# Antibody side chains at a helical site on a Chlamydia anti-sigma factor antagonist

A surface that mixes hydrocarbon with charge poses a chemical problem: a binder must cover the nonpolar side chains without stripping water from charged groups that it cannot pair. The site considered here, on an anti-sigma factor antagonist from Chlamydia, is of this kind. It is mostly helical, with aliphatic residues lying among lysines, arginines and an aspartate.

Target sequence: MEWIAREYKNIFIVSLKGDMDAVTVPALEEFLTKSIAKGRVNVLLNMEKVFYMSSAGLRTLLSLAKLTQNHNGKLCICCLRDEVADIIRIAGLDKVITIRKAEQESFSDF

The binder is an antibody Fv whose heavy chain (HC) and light chain (LC) are each numbered sequentially.

Starting sequence: VH: QVQLVQSGAEVKKPGASVKVSCKAFGYTFEDYYIHWVRQAPGQGLEWVGWIFILLDSTNYAQKFQGRVTMTRDTSISTAYMELSRLRSDDTAVYYCAREKFFTGYIDIWGQGTMVTVSS VL: DIQMTQSPSSVSASVGDRVTIACRASESIGSFLNWYQQRPGKAPQLLIYAASNLYSGVPSRFSGSGSGTDFTLTINSLQPEDFATYYCQQSFSSRYTFGGGTKLEIK

Folding the sequences together gives this model.
């Protein structure tokens, strides 16, 4: 799991690459937790290059959504591949986390 | 033991509001949705909405948008549904019910709260 | 919203009979279909989740099947305590919907 982080206005945009599972998510979670604690509380995850997500990945997204909310911010997701979108739909995560097709569509959610 | 205990019956006049409480026992309140489902006398079940306790996230059936508010107080493990601008056709039993996140089913229901709206 | 249509709206049957109740969704819901039993004057109780899984403590005479748009609840060897109304419910959409119910009357 690799990522590239950038800022756009008040939005911390993190483009993810690789699989989200129990092996890969701890490093990502640590990075985002520290970034949120430093004030990057509006987080957009671009998941265009994420090809697989496990239950551990889903739990991590939920934990990060709560963490941003505790800091008066928000977690949004964009650019899901169909395979990952199906996993998120089956688990019901899309019921509680805002998901858009593209980064530009997400900017008004912050 | 796991249970949901609701507040007592209410009699209201048209135009008033009602707030029903739902207290959770015996489980981790924050891991669940609380659904509100109503049933008019002699009628079927009608979904009103849900609140996801962890994120304070809500979703309401379209017919209740603008009239219903669902809230919670995690310090006392209690969910609330408030319905405003009551009409006689809001007369029903109102149930709260829980769904664990990631499961997609409602497993435990409260005992129901009768709300009667009459002039 | 996803419309859930149950049939029949009511059925009369004898103890020992096999009863089948149908539920149809207006669009595909995969297996995100639950069945509930409601006895008169009582709160609903979960019977079947995810189309075919028996909830804990539910007698094995109950079974569910189907996927997509067409689902069935089957009660084998009907018992007197099965007098109730049965509801299907989809959890595929963020806005849940129930079927209209099927009232089962025991002769």
């Amino acid at each position: 799991m690799e990522w590239i982080a950038r800022e756009y206005k008040n939005i911390f945009i993190v483009s993810l690459k690789g699989d989200m599972d129990a092996v890969t998510v701890p490093a990502l979670e640590e990075f985002l937790t520290k970034s949120i604690a430093k004030g990057r509380v509006n987080v957009l995850l671009n998941m265009e290059k994420v090809f697989y997500m496990s239950s551990a990945g889903l739990r991590t997204l939920l934990s990060l959504a709560k963490l941003t909310q505790n800091h008066n911010g928000k977690l949004c997701i964009c650019c899901l591949r169909d395979e990952v979108a199906d996993i998120i739909r089956i688990a019901g995560l899309d019921k509680v986390i805002t998901i858009r097709k593209a980064e530009q569509e997400s900017f008004s959610d912050f | 033991q796991v249970q949901l205990v609701q507040s007592g019956a209410e009699v209201k006049k048209p135009g008033a509001s009602v707030k029903v409480s739902c207290k959770a026992f015996g489980y981790t309140f924050e891991d669940y949705y609380i659904h509100w489902v109503r049933q008019a006398p002699g009628q079927g079940l009608e979904w009103v909405g849900w609140i996801f306790i962890l994120l304070d996230s809500t979703n309401y059936a379209q017919k209740f948008q603008g009239r219903v508010t669902m809230t919670r107080d995690t310090s006392i493990s209690t969910a609330y549904m408030e319905l405003s601008r009551l009409r006689s056709d809001d007369t029903a039993v109102y149930y709260c019910a829980r769904e664990k996140f990631f499961t997609g089913y409602i497993d435990i229901w409260g005992q129901g709260t009768m709300v009667t709206v009459s002039s | 919203d996803i419309q859930m249509t149950q049939s029949p709206s009511s059925v009369s049957a004898s103890v020992g009979d096999r009863v089948t109740i149908a539920c149809r969704a207006s669009e595909s819901i995969g297996s995100f279909l639950n069945w509930y039993q409601q006895r008169p004057g009582k709160a609903p109780q979960l019977l079947i989740y995810a189309a075919s899984n028996l909830y804990s403590g539910v007698p094995s005479r109950f079974s569910g099947s189907g996927s997509g748009t067409d689902f069935t609840l089957t009660i084998n060897s009907l018992q007197p305590e099965d007098f109730a109304t049965y509801y299907c419910q989809q959890s595929f959409s963020s806005r849940y919907t129930f079927g209209g119910g099927t009232k089962l009357e025991i002769k």

All structures and effects described here come from computation, and none from experiment. Each trial alters the parent sequence, meaning the best design so far, and is compared with it.

## HC CDR2 and the LC loops

Trial 1 makes the change HC L55Y in CDR2. The leucine lies against target Leu62, Ala65, Lys66 and Val96, and its backbone hydrogen-bonds to target Gln69. Predicted affinity decreases sharply. No reliable bound arrangement emerges, possibly because a long, rigid ring does not fit the space that leucine fills.

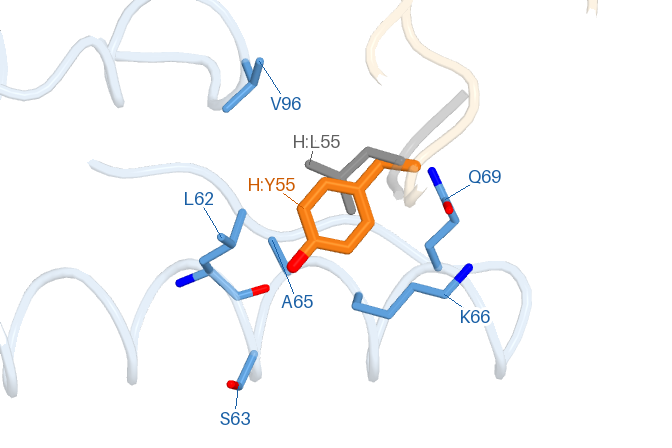
HC L55Y is overlaid on the parent pose near target Leu62, Ala65, Lys66, Gln69 and Val96, with the old side chain gray, the new one orange and target residues blue. Here and below, any dashes link polar atoms that lie close in one sampled model; a bond that most other predictions lack is treated as absent in the text.

Trial 2 introduces LC G30R in CDR1, where the glycine has no consistent contact with the target. The variant is expected to be a stronger binder and becomes the parent sequence. LC Arg30 forms a salt bridge with target Asp86, and HC Phe102 gains contact with target Arg59. The benefit may come from these contacts or simply from replacing a flexible glycine.

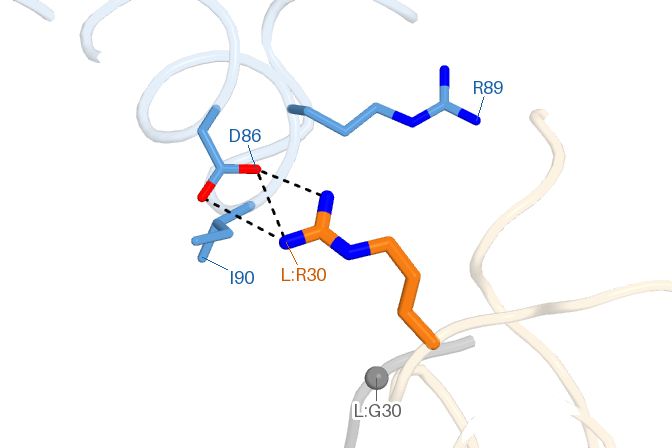
LC G30R is shown with target Asp86, Arg89 and Ile90.

In trial 3, HC F52Y adds a hydroxyl to a CDR2 ring that rests on target Leu62 and Val96. A much weaker binder is expected, and the complex cannot be modelled with confidence. A plausible cause is the cost of burying a polar group between aliphatic side chains that offer it no hydrogen bond.

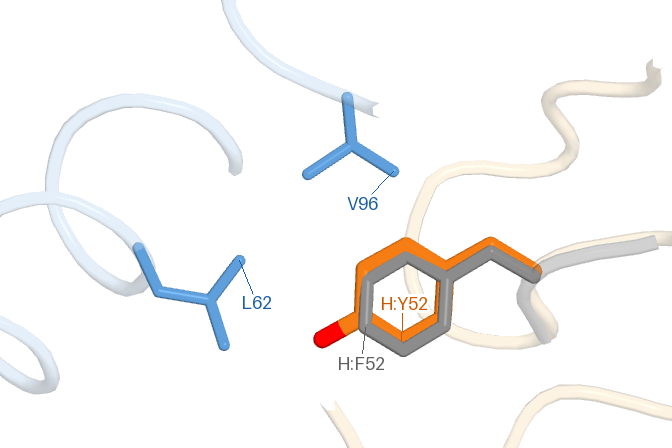
HC F52Y is overlaid on the parent pose beside target Leu62 and Val96.

Trial 4 tests LC Y96E in CDR3, replacing a tyrosine that hydrogen-bonds to target Lys95. Predicted affinity is essentially unchanged, and the tyrosine is kept. The glutamate forms a salt bridge with the same lysine, but packing is lost between HC Leu55 and target Gln69 and between HC Phe102 and target Arg59. The charge pair may only just repay these losses and the cost of desolvating a carboxylate.

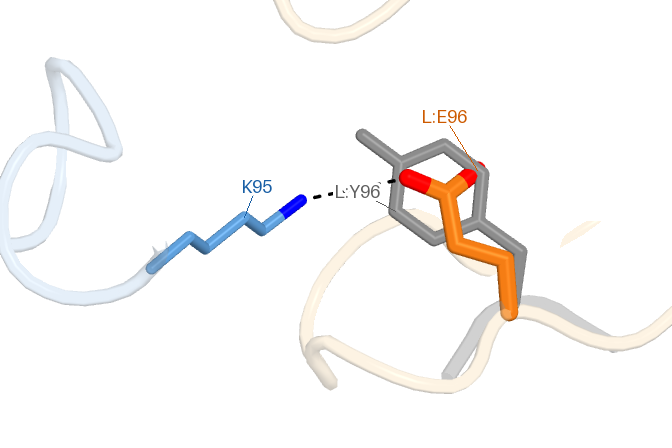
LC Y96E is shown with target Lys95.

Trial 5 makes HC L54I in CDR2. This leucine touches target Leu62 and Lys66, and its backbone hydrogen-bonds to that lysine. Predicted affinity decreases greatly, with no dependable placement of the antibody. Isoleucine has the same volume but branches closer to the backbone, which suggests that shape matters here as well as hydrophobicity.

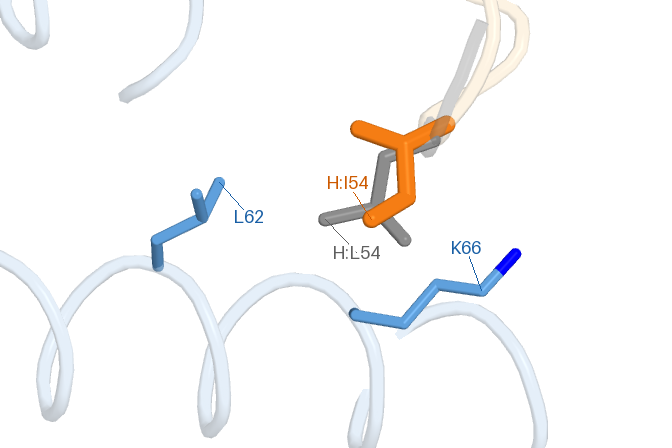
HC L54I is shown with target Leu62 and Lys66.

Trial 6 places a large aromatic group at the same contact with target Leu62 and Lys66, through HC L54W. The variant is expected to be a far weaker binder, and its binding mode is unresolved. The indole may be too bulky for a position that appears closely fitted to leucine.

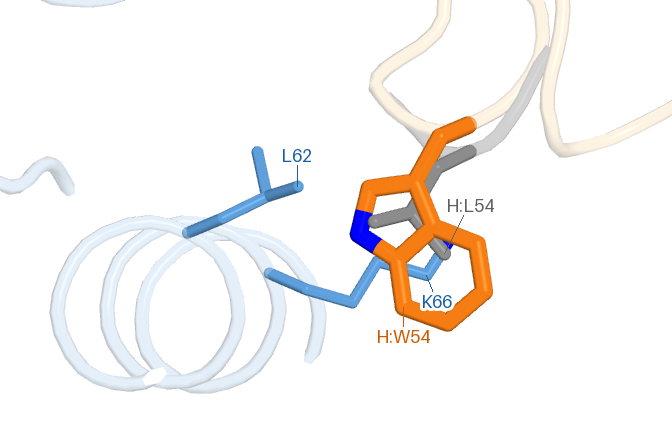
HC L54W is shown beside target Leu62 and Lys66.

## The CDR3 loops and their neighbours

Trial 7 combines HC L55I with HC F102W. In the parent sequence, HC Leu55 contacts target Ala65, Lys66, Gln69 and Val96, while HC Phe102 in CDR3 contacts target Leu58, Arg59 and Ala91. There is a large decrease in predicted affinity, and no convincing complex is obtained. Altered branching or the larger ring could disturb packing, but the two effects cannot be separated.

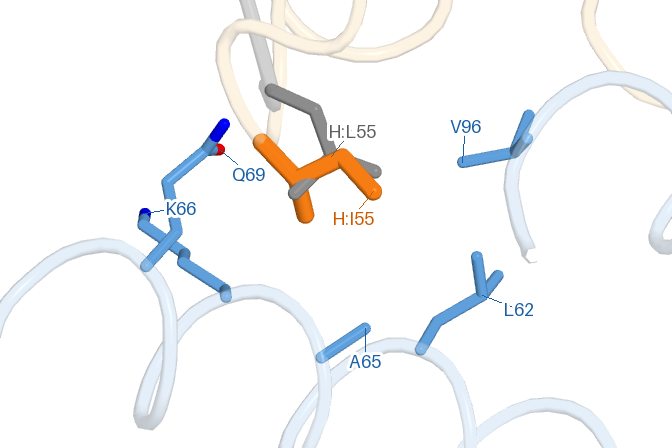
HC L55I is shown with target Leu62, Ala65, Lys66, Gln69 and Val96.

Trial 8 pairs LC F32Y with LC S93D. The CDR1 phenylalanine lies on target Ile90, and the CDR3 serine only grazes target Lys95. Predicted affinity decreases steeply. Both new residues keep those contacts, while HC Leu54 loses its packing against target Leu62 and HC Leu55 against target Gln69. The local contacts do not explain the result, although the distant losses may reflect a shift in how the antibody sits.

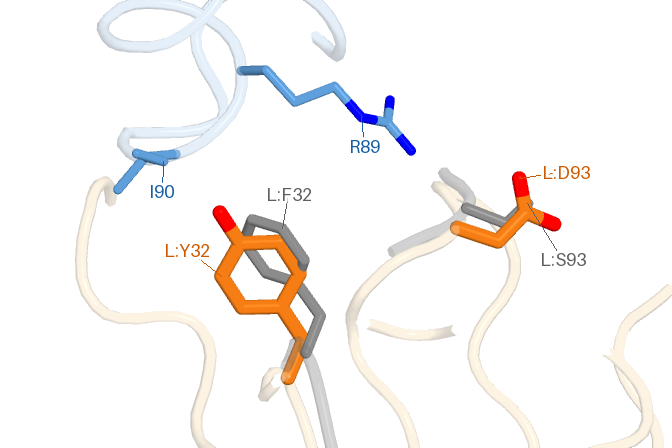
LC F32Y and LC S93D are shown with target Arg89 and Ile90.

In trial 9, LC S91G removes the side chain of a CDR3 residue whose backbone hydrogen-bonds to target Lys95. The variant is expected to be a weaker binder. The hydrogen bond survives, but LC Arg30 now lies near target Arg89, another positive charge. That repulsion, or a looser loop, could account for the decrease.

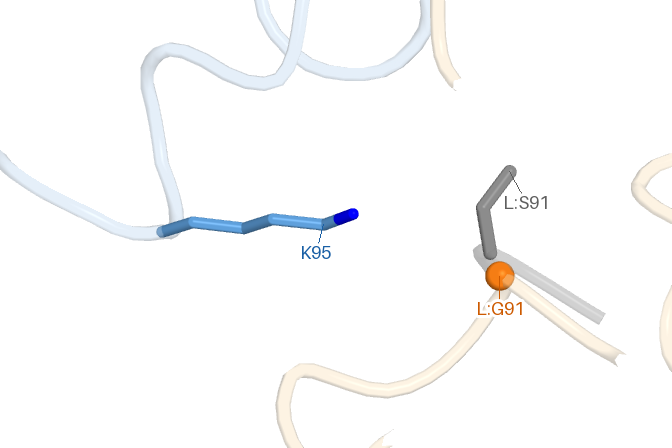
LC S91G is shown with target Lys95.

## The HC surface facing target Leu62 and Val96

Trial 10 makes HC W50E in CDR2, where the tryptophan covers target Val96. Predicted affinity decreases sharply, and the model yields no trustworthy pose. Glutamate probably removes a broad nonpolar surface while putting a charge beside the valine, and the presence of target Lys95 nearby does not appear to compensate.

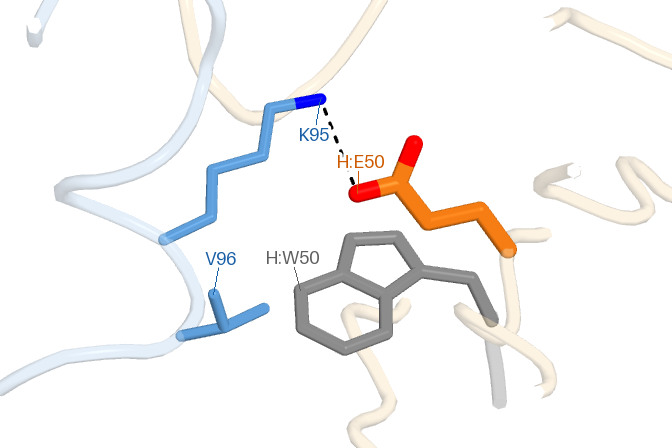
HC W50E is shown with target Lys95 and Val96.

Trial 11 combines HC Y33N in CDR1 with LC Y96D. The first tyrosine rests against target Val96, and the second hydrogen-bonds to target Lys95. The pair is expected to give a much weaker binder, for which no contacts can be reliably assigned. Lost aromatic packing may be responsible, or aspartate may be too short to pair as glutamate does in trial 4.

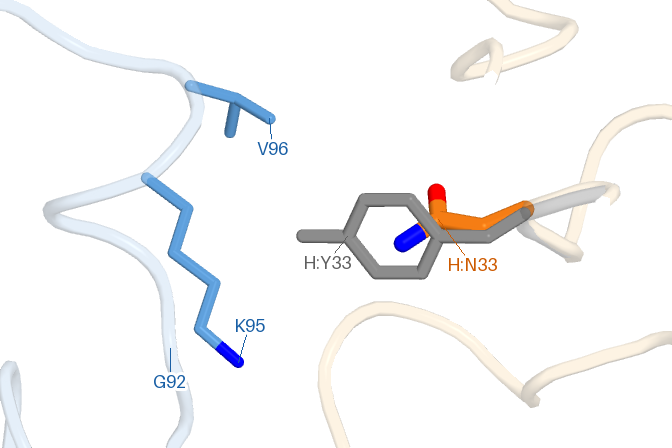
HC Y33N is overlaid on the parent pose near target Gly92, Lys95 and Val96.

Trial 12 joins HC L54Y with HC F101S. The leucine contacts target Leu62 and Lys66, and the CDR3 phenylalanine spans target Leu62, Gly92, Leu93 and Val96. Predicted affinity decreases greatly, leaving the bound geometry uncertain. Both changes bring a hydroxyl to positions facing target Leu62, which may be unfavorable, but neither can be blamed alone.

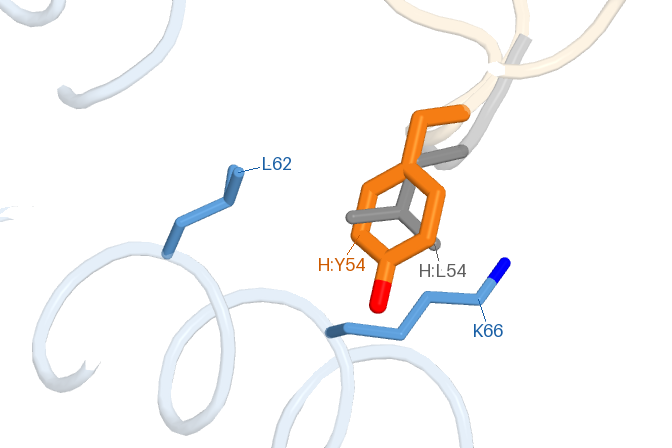
HC L54Y is shown with target Leu62 and Lys66.

In trial 13, HC L55S puts a small polar residue in place of the leucine that meets target Ala65, Lys66, Gln69 and Val96. A far weaker binder is expected, with no well-defined complex. Serine presumably leaves this nonpolar space unfilled. Together with trial 1, this suggests a need for a medium-sized hydrophobic side chain.

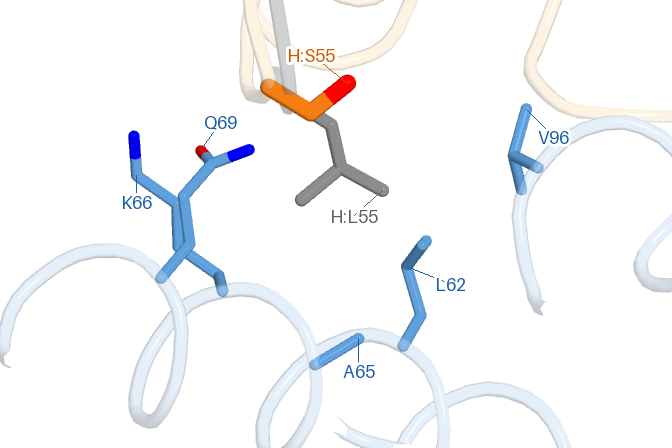
HC L55S is overlaid on the parent pose among target Leu62, Ala65, Lys66, Gln69 and Val96.

Trial 14 tests HC Y33P at the CDR1 tyrosine that touches target Val96. The decrease in predicted affinity is large, and the antibody cannot be placed reliably. Proline removes both the aromatic ring and the backbone NH, so it may harm packing and local conformation together.

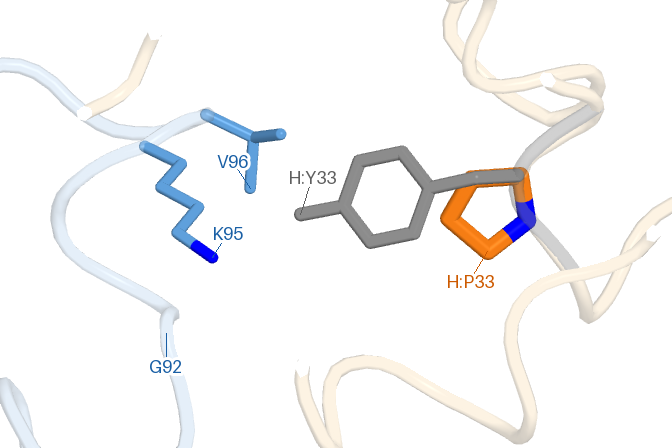
HC Y33P is overlaid on the parent pose near target Gly92, Lys95 and Val96.

Trial 15 introduces HC S57K in CDR2, where the serine makes only marginal contact with target Val96. Predicted affinity increases, and the change joins LC G30R in the parent sequence. The lysine packs against target Val96, although HC Leu55 loses its packing against target Gln69. No new salt bridge appears, so the likely benefit is that the lysine's methylene chain extends the cover over the valine.

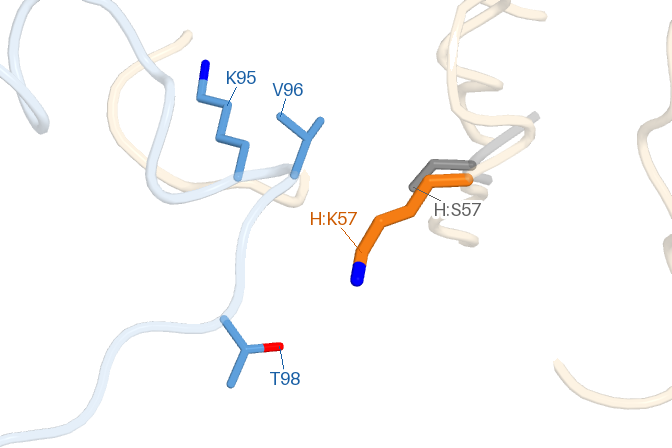
HC S57K is shown with target Lys95, Val96 and Thr98.

## HC CDR3 and LC CDR1

Trial 16 makes HC F101V, replacing the ring that contacts target Leu62, Gly92, Leu93 and Val96. The variant is expected to be a stronger binder and is carried forward. Valine retains only the contact with target Leu62, but HC Phe102 now reaches target Leu62 and Leu93, and HC Asp31 forms a salt bridge with target Arg59.

Some packing is also lost: HC Phe102 leaves target Arg59, HC Leu55 leaves target Leu62, and LC Ser94 leaves target Lys95. The smaller nonpolar residue may let its neighbours settle into a better overall fit. A residue's own contacts can therefore be a poor guide to its value.

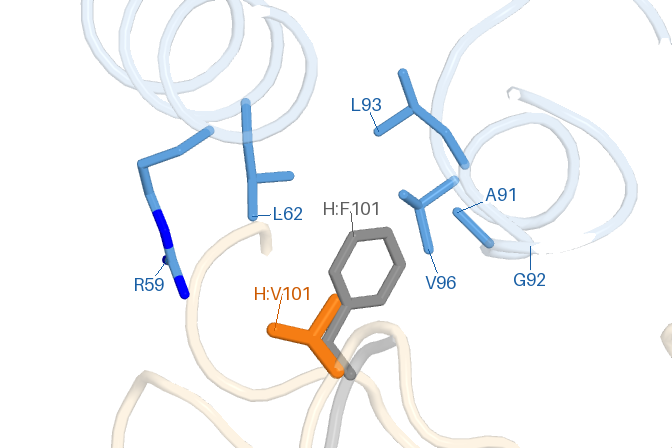
HC F101V is shown with target Arg59, Leu62, Ala91, Gly92, Leu93 and Val96.

Trial 17 combines HC G104Q with LC F32L. The CDR3 glycine has no persistent target contact, and the phenylalanine lies on target Ile90. Predicted affinity increases, and both changes enter the parent sequence. HC Gln104 hydrogen-bonds to the backbone of target Ile90 and to target Lys95, and rests against target Ala91, whereas LC Leu32 only brushes target Ile90. An amide can both donate and accept hydrogen bonds, which plausibly suits this spot, but the contribution of each change is not isolated.

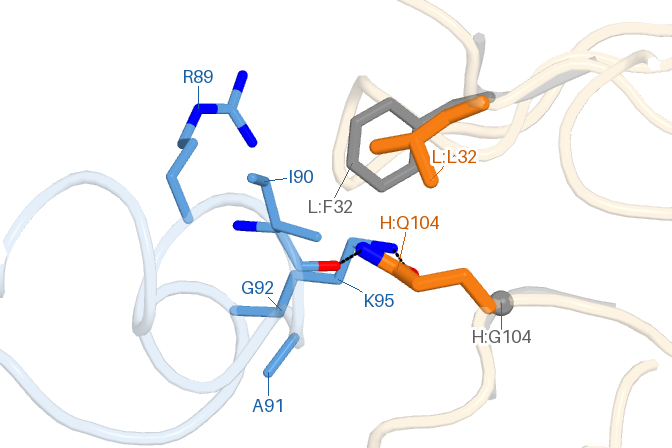
HC G104Q and LC F32L are shown with target Arg89, Ile90, Ala91, Gly92 and Lys95.

Trial 18 tests LC R30S, replacing the arginine that pairs with target Asp86. Predicted affinity stays about the same, and the arginine is retained. Serine makes no lasting contact with the target, so the salt bridge appears dispensable in this background. The gain in trial 2 may owe more to replacing glycine than to charge, or the intervening changes may have made the pairing redundant.

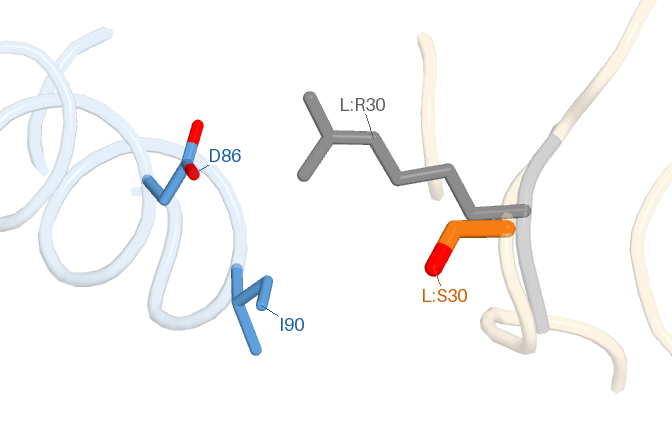
LC R30S is shown with target Asp86 and Ile90.

## The interface as a whole

The best design is that of trial 17, which carries HC S57K, F101V and G104Q with LC G30R and F32L. It is expected to be a much stronger binder than the starting sequence, and its interface is modelled with confidence.

Final sequence: VH: QVQLVQSGAEVKKPGASVKVSCKAFGYTFEDYYIHWVRQAPGQGLEWVGWIFILLDKTNYAQKFQGRVTMTRDTSISTAYMELSRLRSDDTAVYYCAREKVFTQYIDIWGQGTMVTVSS VL: DIQMTQSPSSVSASVGDRVTIACRASESIRSLLNWYQQRPGKAPQLLIYAASNLYSGVPSRFSGSGSGTDFTLTINSLQPEDFATYYCQQSFSSRYTFGGGTKLEIK

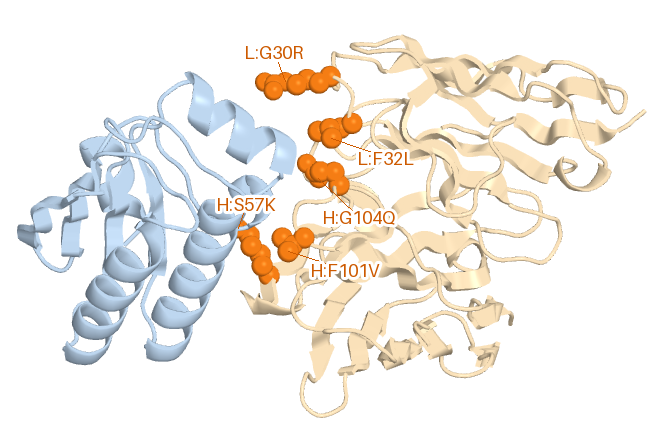
The whole final complex is shown with the target pale blue, the binder pale orange and the side chains that differ from the start as orange spheres.

The predictions favor a closely fitted nonpolar cover over target Leu62 and Val96, built from aromatic HC Tyr33, Trp50 and Phe52 and aliphatic HC Leu54 and Leu55. Around this core, they favor a long side chain at HC position 57 and a compact hydrophobic one at HC position 101, beside HC Phe102.

In the favored design, target Lys95 has polar partners in the LC Ser91 backbone, HC Gln104 (tested only together with LC Leu32) and LC Tyr96, where glutamate serves about equally. HC Asp31 pairs with target Arg59, while LC position 30 accepts either arginine or serine.

The predictions argue against a hydroxyl on HC Phe52, an acid in place of HC Trp50, proline in place of HC Tyr33, glycine in place of LC Ser91, and the LC F32Y and S93D combination. They also disfavor altering the size or branching of HC Leu54 and Leu55, where every variant tested has a much lower predicted affinity.